# Designing a minibinder against the ParE toxin

The target is the ParE toxin of the type II toxin-antitoxin system ParDE from Actinomyces.

Target sequence: MRSYVVRYLPRAQQELADAGLSVLEVSGDVDSAVRTVRHIVTVINSLSTMPSRHRVYTPSRSLSREYRYVRADQHLAFYWVDDESATVTVVRIIHVRADISRHLE

Starting binder sequence: MEEEEEERSEIRLREILLRFLKRMIKYLKKKPGKSKYAKRLIKALKKVIKEPEKVPPEDDDFEFFEKFMDKLAKAFKKARKEEEEE

Modelled complex:
Amino acid sequence: MRSYVVRYLPRAQQELADAGLSVLEVSGDVDSAVRTVRHIVTVINSLSTMPSRHRVYTPSRSLSREYRYVRADQHLAFYWVDDESATVTVVRIIHVRADISRHLE
Amino acid sequence: MEEEEEERSEIRLREILLRFLKRMIKYLKKKPGKSKYAKRLIKALKKVIKEPEKVPPEDDDFEFFEKFMDKLAKAFKKARKEEEEE
Repeated sequence: MRSYVVRYLPRAQQELADAGLSVLEVSGDVDSAVRTVRHIVTVINSLSTMPSRHRVYTPSRSLSREYRYVRADQHLAFYWVDDESATVTVVRIIHVRADISRHLE
Repeated sequence: MEEEEEERSEIRLREILLRFLKRMIKYLKKKPGKSKYAKRLIKALKKVIKEPEKVPPEDDDFEFFEKFMDKLAKAFKKARKEEEEE
């Protein structure tokens, strides 16, 4: 089974922390915030195998790169797959209610 | 531009976690009339942050993450138990 290296772009790194803090701010519960971050990371780590199994994001306008995405509860993780380097790059972690078209290039 | 972002992405998962924990501490400190429970949570978070990172093998990043999250959950459980006893 081919294994991919999973890495996060700086914006996705900040958005992961933001996701946890948003839960903390809404719930007041540190355990809920931690579980949210843990869940997102676990889902993203699963992309180390068969990362092309998830849907391609196909907006009405052309983007500079092909984005795939996977859902982790209330967030979507958008990523690129480079088969030659066996690398998955997490580009964005966006709340499902956000206007996604405004956040991707 | 995408290549520049990829070069800057060598930040490891543990650094992301440290940023998240530091921001949680900042949030807990801002709450008016901090409870004894909030103070216990802050103490637990600071203790977890102070544990030195070791440079792990490449395959340890997620394993480190899982152990780290378990340690944090145990610390929060202890803080809740202590508040209930008071």

All structures and effects described here are computed predictions, not measurements, and real binding may differ.

## The binder's second helix and N-terminal end

The first design mutates binder Glu6 to Arg and Leu28 to Val. Glu6 has no stable target partner, while Leu28 rests on target Val30. Once both mutations are in place, the binder is predicted to bind far more loosely. Arg6 finds no partner, and Val28 only grazes Val30. Lost packing is a plausible cause, but the two effects cannot be separated. The starting sequence remains the working design, which changes only when a prediction improves.

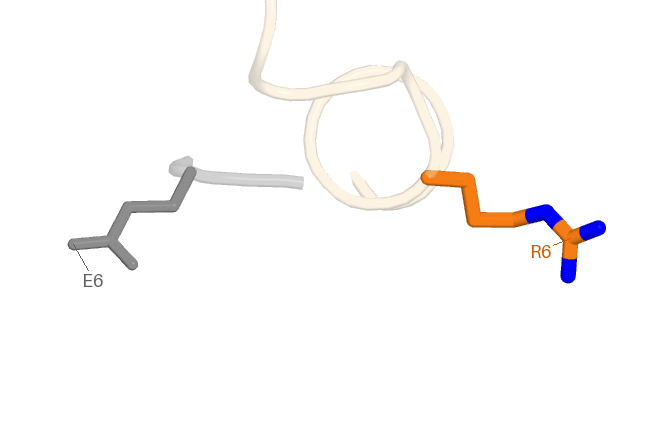
Glu6 to Arg, with the old binder overlaid on the new pose and no target residue near enough to draw; close-ups show old side chains gray, new ones orange and target residues blue. Throughout, dashed lines are the polar contacts of just the one model drawn; the description keeps to bonds found in a majority of the models.

Next comes binder Phe20 to Met. The ring lies against target Ala17, Gly20, Leu21, Ala33, Val34 and Val37. The mutation is expected to make binding worse. Met20 keeps only Ala17 and Val37, and binder Met24 loses target Val30 and Val34. The small alanines and glycine probably leave a hollow that a broad ring fills better.

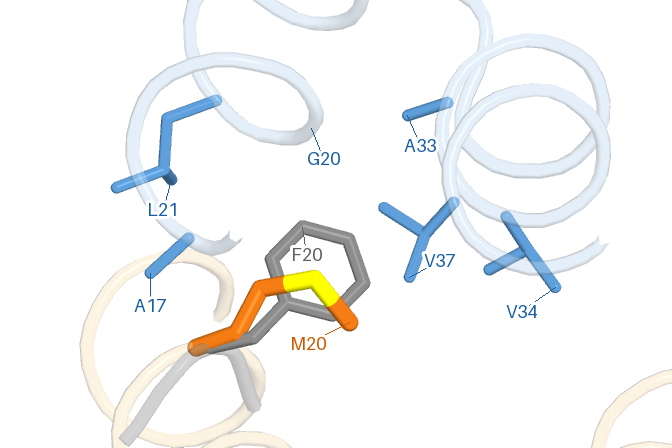
Phe20 to Met, among target Ala17, Gly20, Leu21, Ala33, Val34 and Val37.

Binder Ser9 to Asn replaces a residue that hydrogen-bonds to target Arg7. With Asn9, the modelled grip is about the same. Packing against Arg7 replaces the hydrogen bond, suggesting that the bond contributes little.

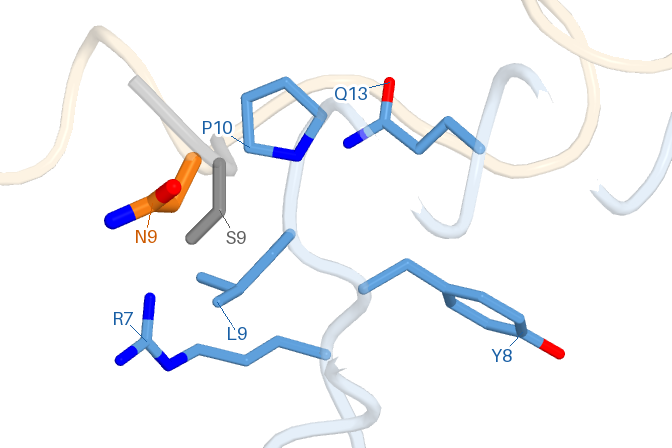
Ser9 to Asn, beside target Arg7, Tyr8, Leu9, Pro10 and Gln13.

Binder Glu2 to Leu changes a position with no lasting target contact. Swapped into the working design, it does not alter predicted binding. Leu2 brushes target Ser64, Tyr67 and Glu105, probably burying too little surface to matter.

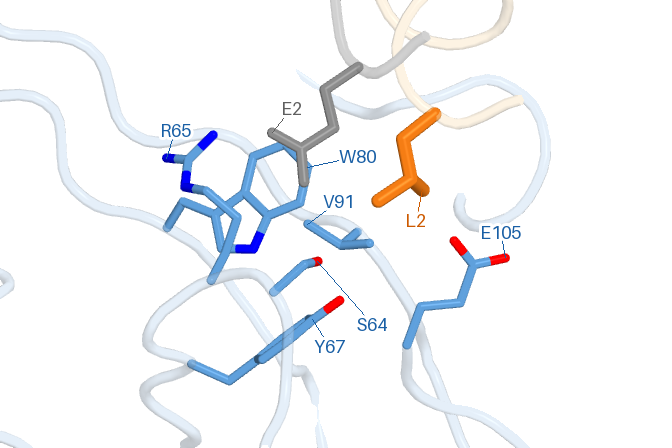
Glu2 to Leu, with nearby target residues including Ser64, Tyr67 and Glu105.

Binder Glu2 to Asn puts a neutral amide at the same unengaged position. Once it is in place, the binder is expected to bind as before. Asn2 has no stable partner, and a new contact between binder Phe76 and target Asp31 brings no evident benefit.

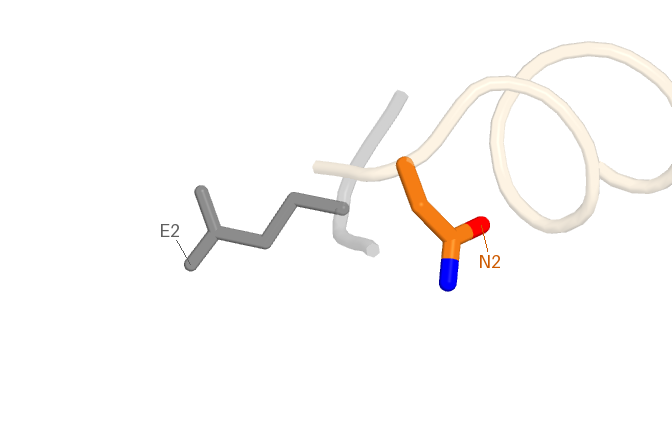
Glu2 to Asn, with the old binder overlaid on the new pose and no target residue in range.

Binder Ser9 to Met removes the serine that hydrogen-bonds to target Arg7. This makes no difference to computed binding. Met9 leans on target Leu9 and Pro10, apparently trading one modest interaction for another.

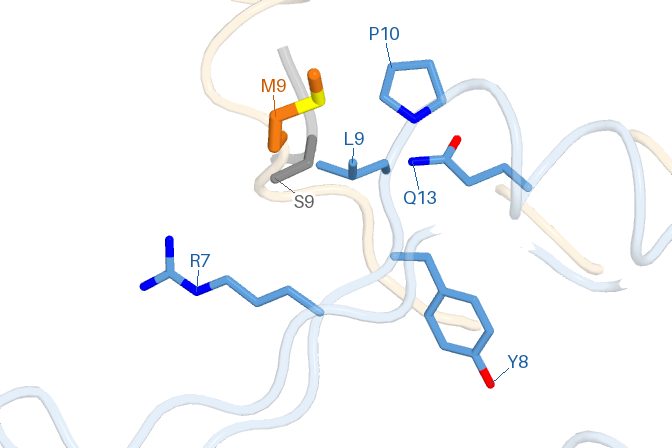
Ser9 to Met, beside target Arg7, Tyr8, Leu9, Pro10 and Gln13.

## The fourth helix and the interface edges

This design pairs binder Arg19 to Phe with Phe76 to Leu. Arg19 only skims target Gln13, while Phe76 covers target Val30 and Val34. With both mutations, the binder is predicted to grip better, and this becomes the working design. Phe19 lies on target Gln14 and Ala17, and Leu76 retains Val30. The new ring plausibly buries more of the target helix, although this comparison cannot divide the credit.

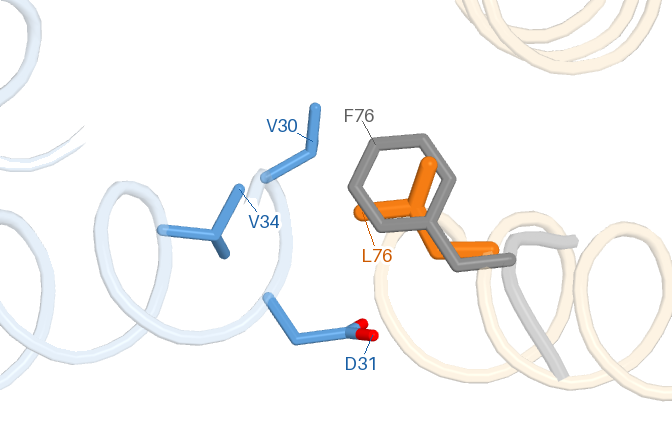
Phe76 to Leu, facing target Val30, Asp31 and Val34.

Binder Lys71 to Glu reverses a charge that has no regular target partner. Introduced into the working design, it leaves predicted binding unchanged. Glu71 is equally unengaged, so the target probably senses little of either charge.

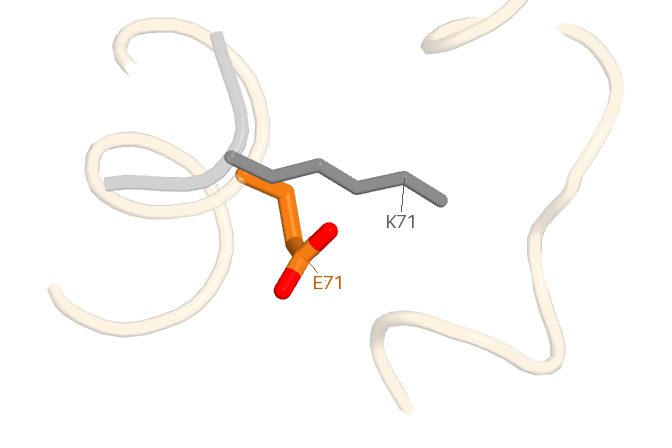
Lys71 to Glu, with no target residue close enough to show.

Binder Ser9 to Asn returns, with the serine now resting against target Arg7. Once the mutation is made, the binder is expected to bind as before. Asn9 holds no steady contact, suggesting that this touch on Arg7 is dispensable.

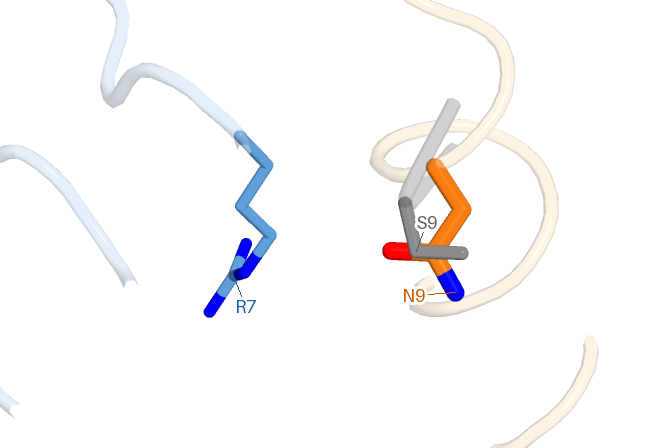
Ser9 to Asn, near target Arg7.

Binder Phe62 to Tyr adds a hydroxyl to a ring touching target Val41, Thr42 and Asn45. The modelled binder binds no differently. Tyr62 keeps those neighbors and hydrogen-bonds to Thr42, a gain that may merely repay the cost of taking polar groups out of water.

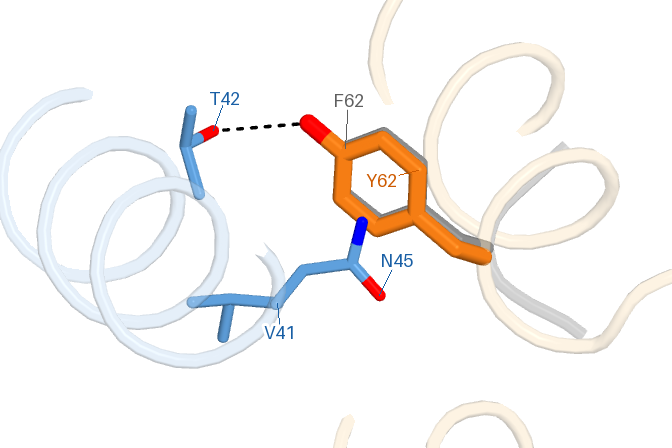
Phe62 to Tyr, against target Val41, Thr42 and Asn45.

Binder Met69 to Phe changes a side chain lying on target Val34 and Arg38. Swapped into the working design, it boosts predicted binding and is carried forward. Phe69 keeps both partners and reaches target Val37, so the larger, more rigid ring probably fills this hydrophobic patch better.

Elsewhere, binder Glu10 meets target Arg7, and binder Ile11 gains packing on target Pro10 and a backbone-to-backbone hydrogen bond with Tyr8. Binder Phe20, Met24 and Phe62 lose target Ala33, Val30 and Val41, respectively, so the benefit may involve a wider resettling.

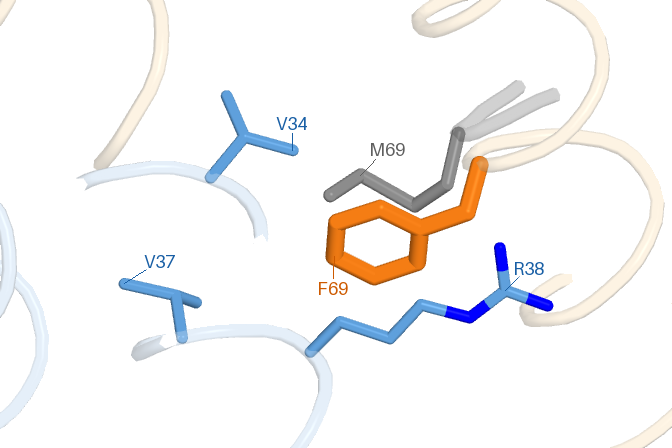
Met69 to Phe, against target Val34, Val37 and Arg38.

## The binder's loop and the helix that follows

Binder Arg12 to Lys alters a loop residue that lies against target Arg7 despite their like charges. With Lys12, the predicted grip is worse. Lysine makes no lasting contact, and binder Asp61 loses its salt bridge to Arg7, although binder Asp70 gains one to target Arg38. Arginines can stack their flat guanidinium groups, which may explain why keeping the charge is not enough.

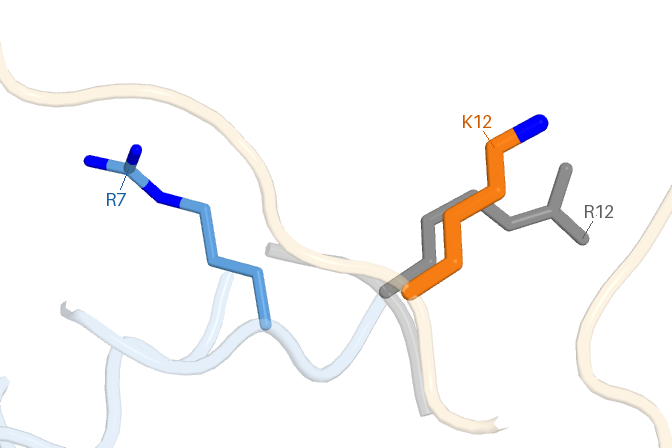
Arg12 to Lys, beside target Arg7.

Binder Phe19 to Ile replaces the ring now covering target Gln13, Gln14 and Ala17. The mutation makes computed binding worse. Ile19 has no stable partner, and the backbone bond from binder Ile11 to target Tyr8 disappears. Hydrophobicity alone seems insufficient, since the shorter, branched side chain probably cannot reach across.

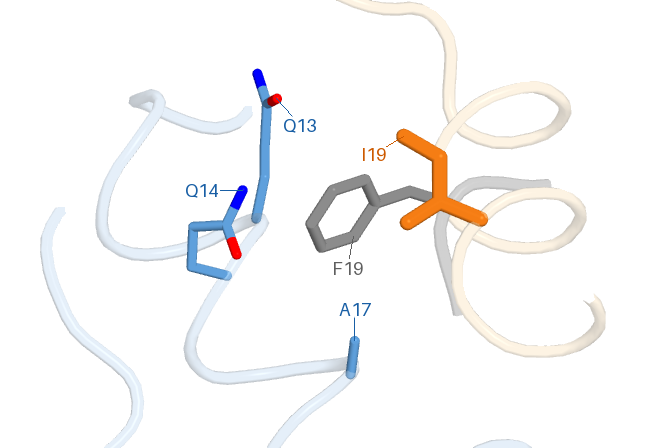
Phe19 to Ile, facing target Gln13, Gln14 and Ala17.

## The target's helical face

Binder Leu72 to Ser and Leu76 to Gln come together. These leucines touch target Val34 and Val30, respectively. Once both are replaced, the binder is predicted to bind much more loosely. Ser72 scarcely reaches Val34, while Gln76 contacts Val30 and target Asp31, hydrogen-bonding to the latter's backbone. That bond probably cannot repay the loss of nonpolar cover over the valines, though neither mutation is tested alone.

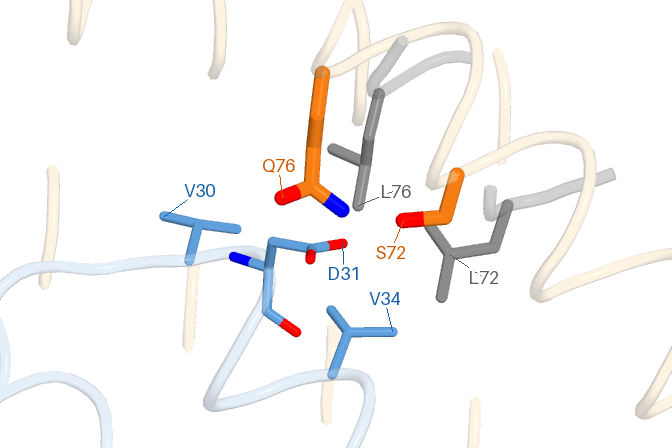
Leu72 to Ser and Leu76 to Gln, over target Val30, Asp31 and Val34.

Another pair is binder Glu15 to Ser and Phe20 to Lys. Glu15 grazes target Gln13, while Phe20 sits among target Ala17, Gly20, Val34 and Val37. Together they make predicted binding far worse. The binder cannot be placed reliably, so its new contacts are unknown. Burying a charge in the nonpolar hollow is the likelier cause, given that even methionine falls short there, but Ser15 may contribute.

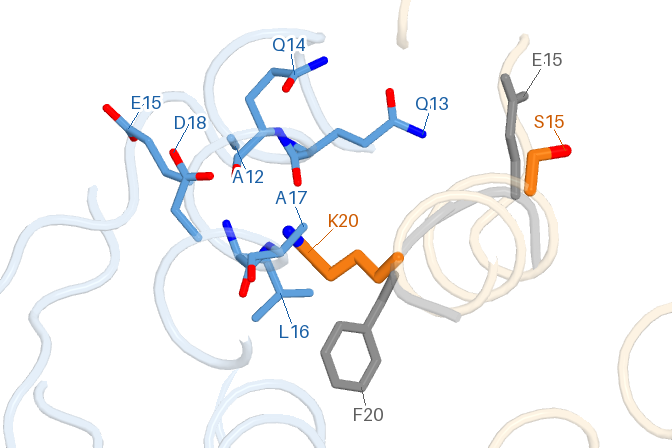
Glu15 to Ser and Phe20 to Lys, overlaid on the earlier pose beside target Ala12 through Asp18.

## Beside the target's N-terminal strand

Binder Ser9 to Asn is tried in this background too, where serine lightly brushes target Tyr8, Leu9 and Pro10. With Asn9, the expected grip is about the same. The same faint contacts persist, as suits a peripheral position.

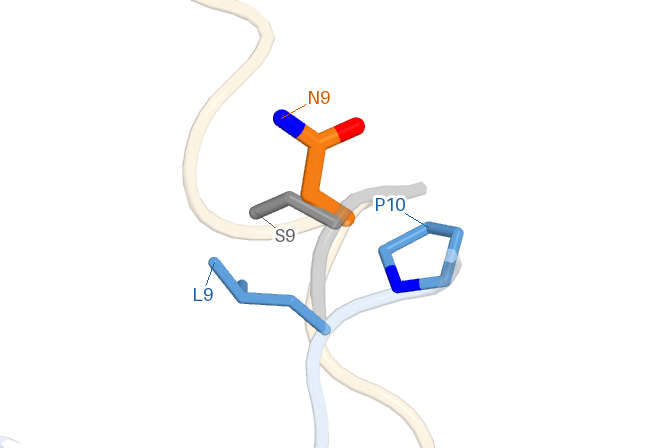
Ser9 to Asn, near target Leu9 and Pro10.

The next design combines binder Ser9 to Asn, at that lightly touching position, with Lys77 to Gln, where lysine has no steady partner. Swapped in together, they do not alter predicted binding. Asn9 still skims target Tyr8, Leu9 and Pro10, and Gln77 stays unengaged, so neither seems to bear much load.

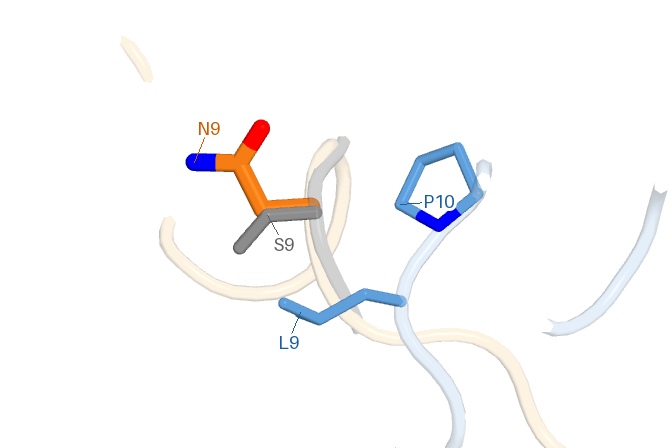
Ser9 to Asn in the paired design, near target Leu9 and Pro10.

## Around target Val30 and Tyr8

Binder Leu41 to Gln changes a third-helix residue in only glancing contact with target Val30. Once glutamine is in place, the binder is predicted to bind far more loosely. Gln41 actually packs against Val30, while binder Arg12 loses target Arg7 and binder Phe19 loses target Gln13. These contacts hardly explain so large a drop; perhaps the leucine supports the binder's own core.

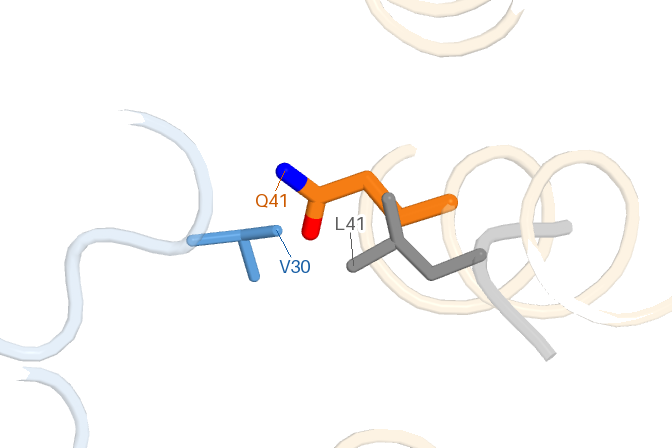
Leu41 to Gln, near target Val30.

Binder Ile16 to Leu reshapes a side chain touching target Tyr8 and Gln13. It makes no appreciable difference to modelled binding. The leucine keeps both and adds the target's Leu16, but binder Leu13 loses target Tyr8 and Val41, so gain and loss may cancel.

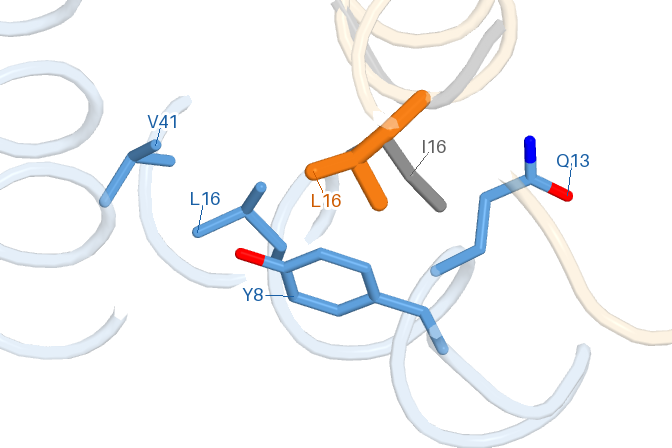
Ile16 to Leu, among target Tyr8, Gln13, Leu16 and Val41.

## The whole interface

The best design overall carries Arg19 to Phe, Met69 to Phe and Phe76 to Leu. It is predicted to bind better than the start, with a confidently modelled interface.

Final binder sequence: MEEEEEERSEIRLREILLFFLKRMIKYLKKKPGKSKYAKRLIKALKKVIKEPEKVPPEDDDFEFFEKFFDKLAKALKKARKEEEEE

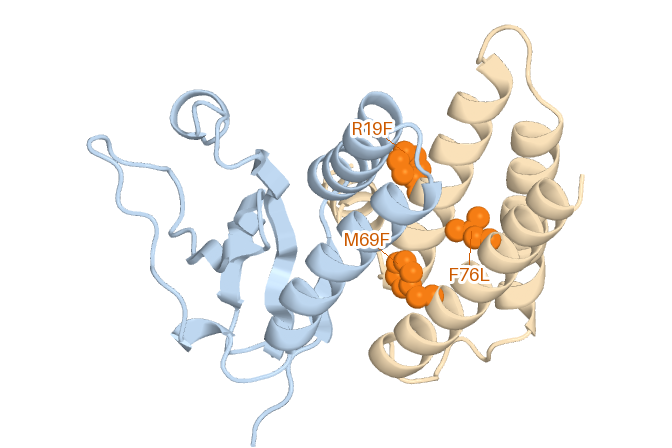
The final complex, with the target pale blue, the binder pale orange and the mutated side chains as orange spheres.

The predictions favor aromatic rings at binder positions 19, 20 and 69, covering the target helices around Ala17, Gly20, Val34 and Val37, with leucines at 72 and 76 over target Val34 and Val30. Along the target strand, they favor binder Arg12 against Arg7, beside a backbone bond from binder Ile11 to Tyr8. Salt bridges, not tested directly, join binder Arg23, Asp61, Glu66 and Arg80 to target Asp18, Arg7, Arg38 and Asp31, respectively.

Binder positions 2, 9, 16, 62, 71 and 77 tolerate the mutations tried without predicted gain. The predictions argue against giving up the rings at 19 or 20, putting lysine at 12, making Leu41 or the Leu72 and Leu76 pair polar, and combining Arg6 with Val28. Overall, they reward well-fitted nonpolar packing more than added side-chain hydrogen bonds.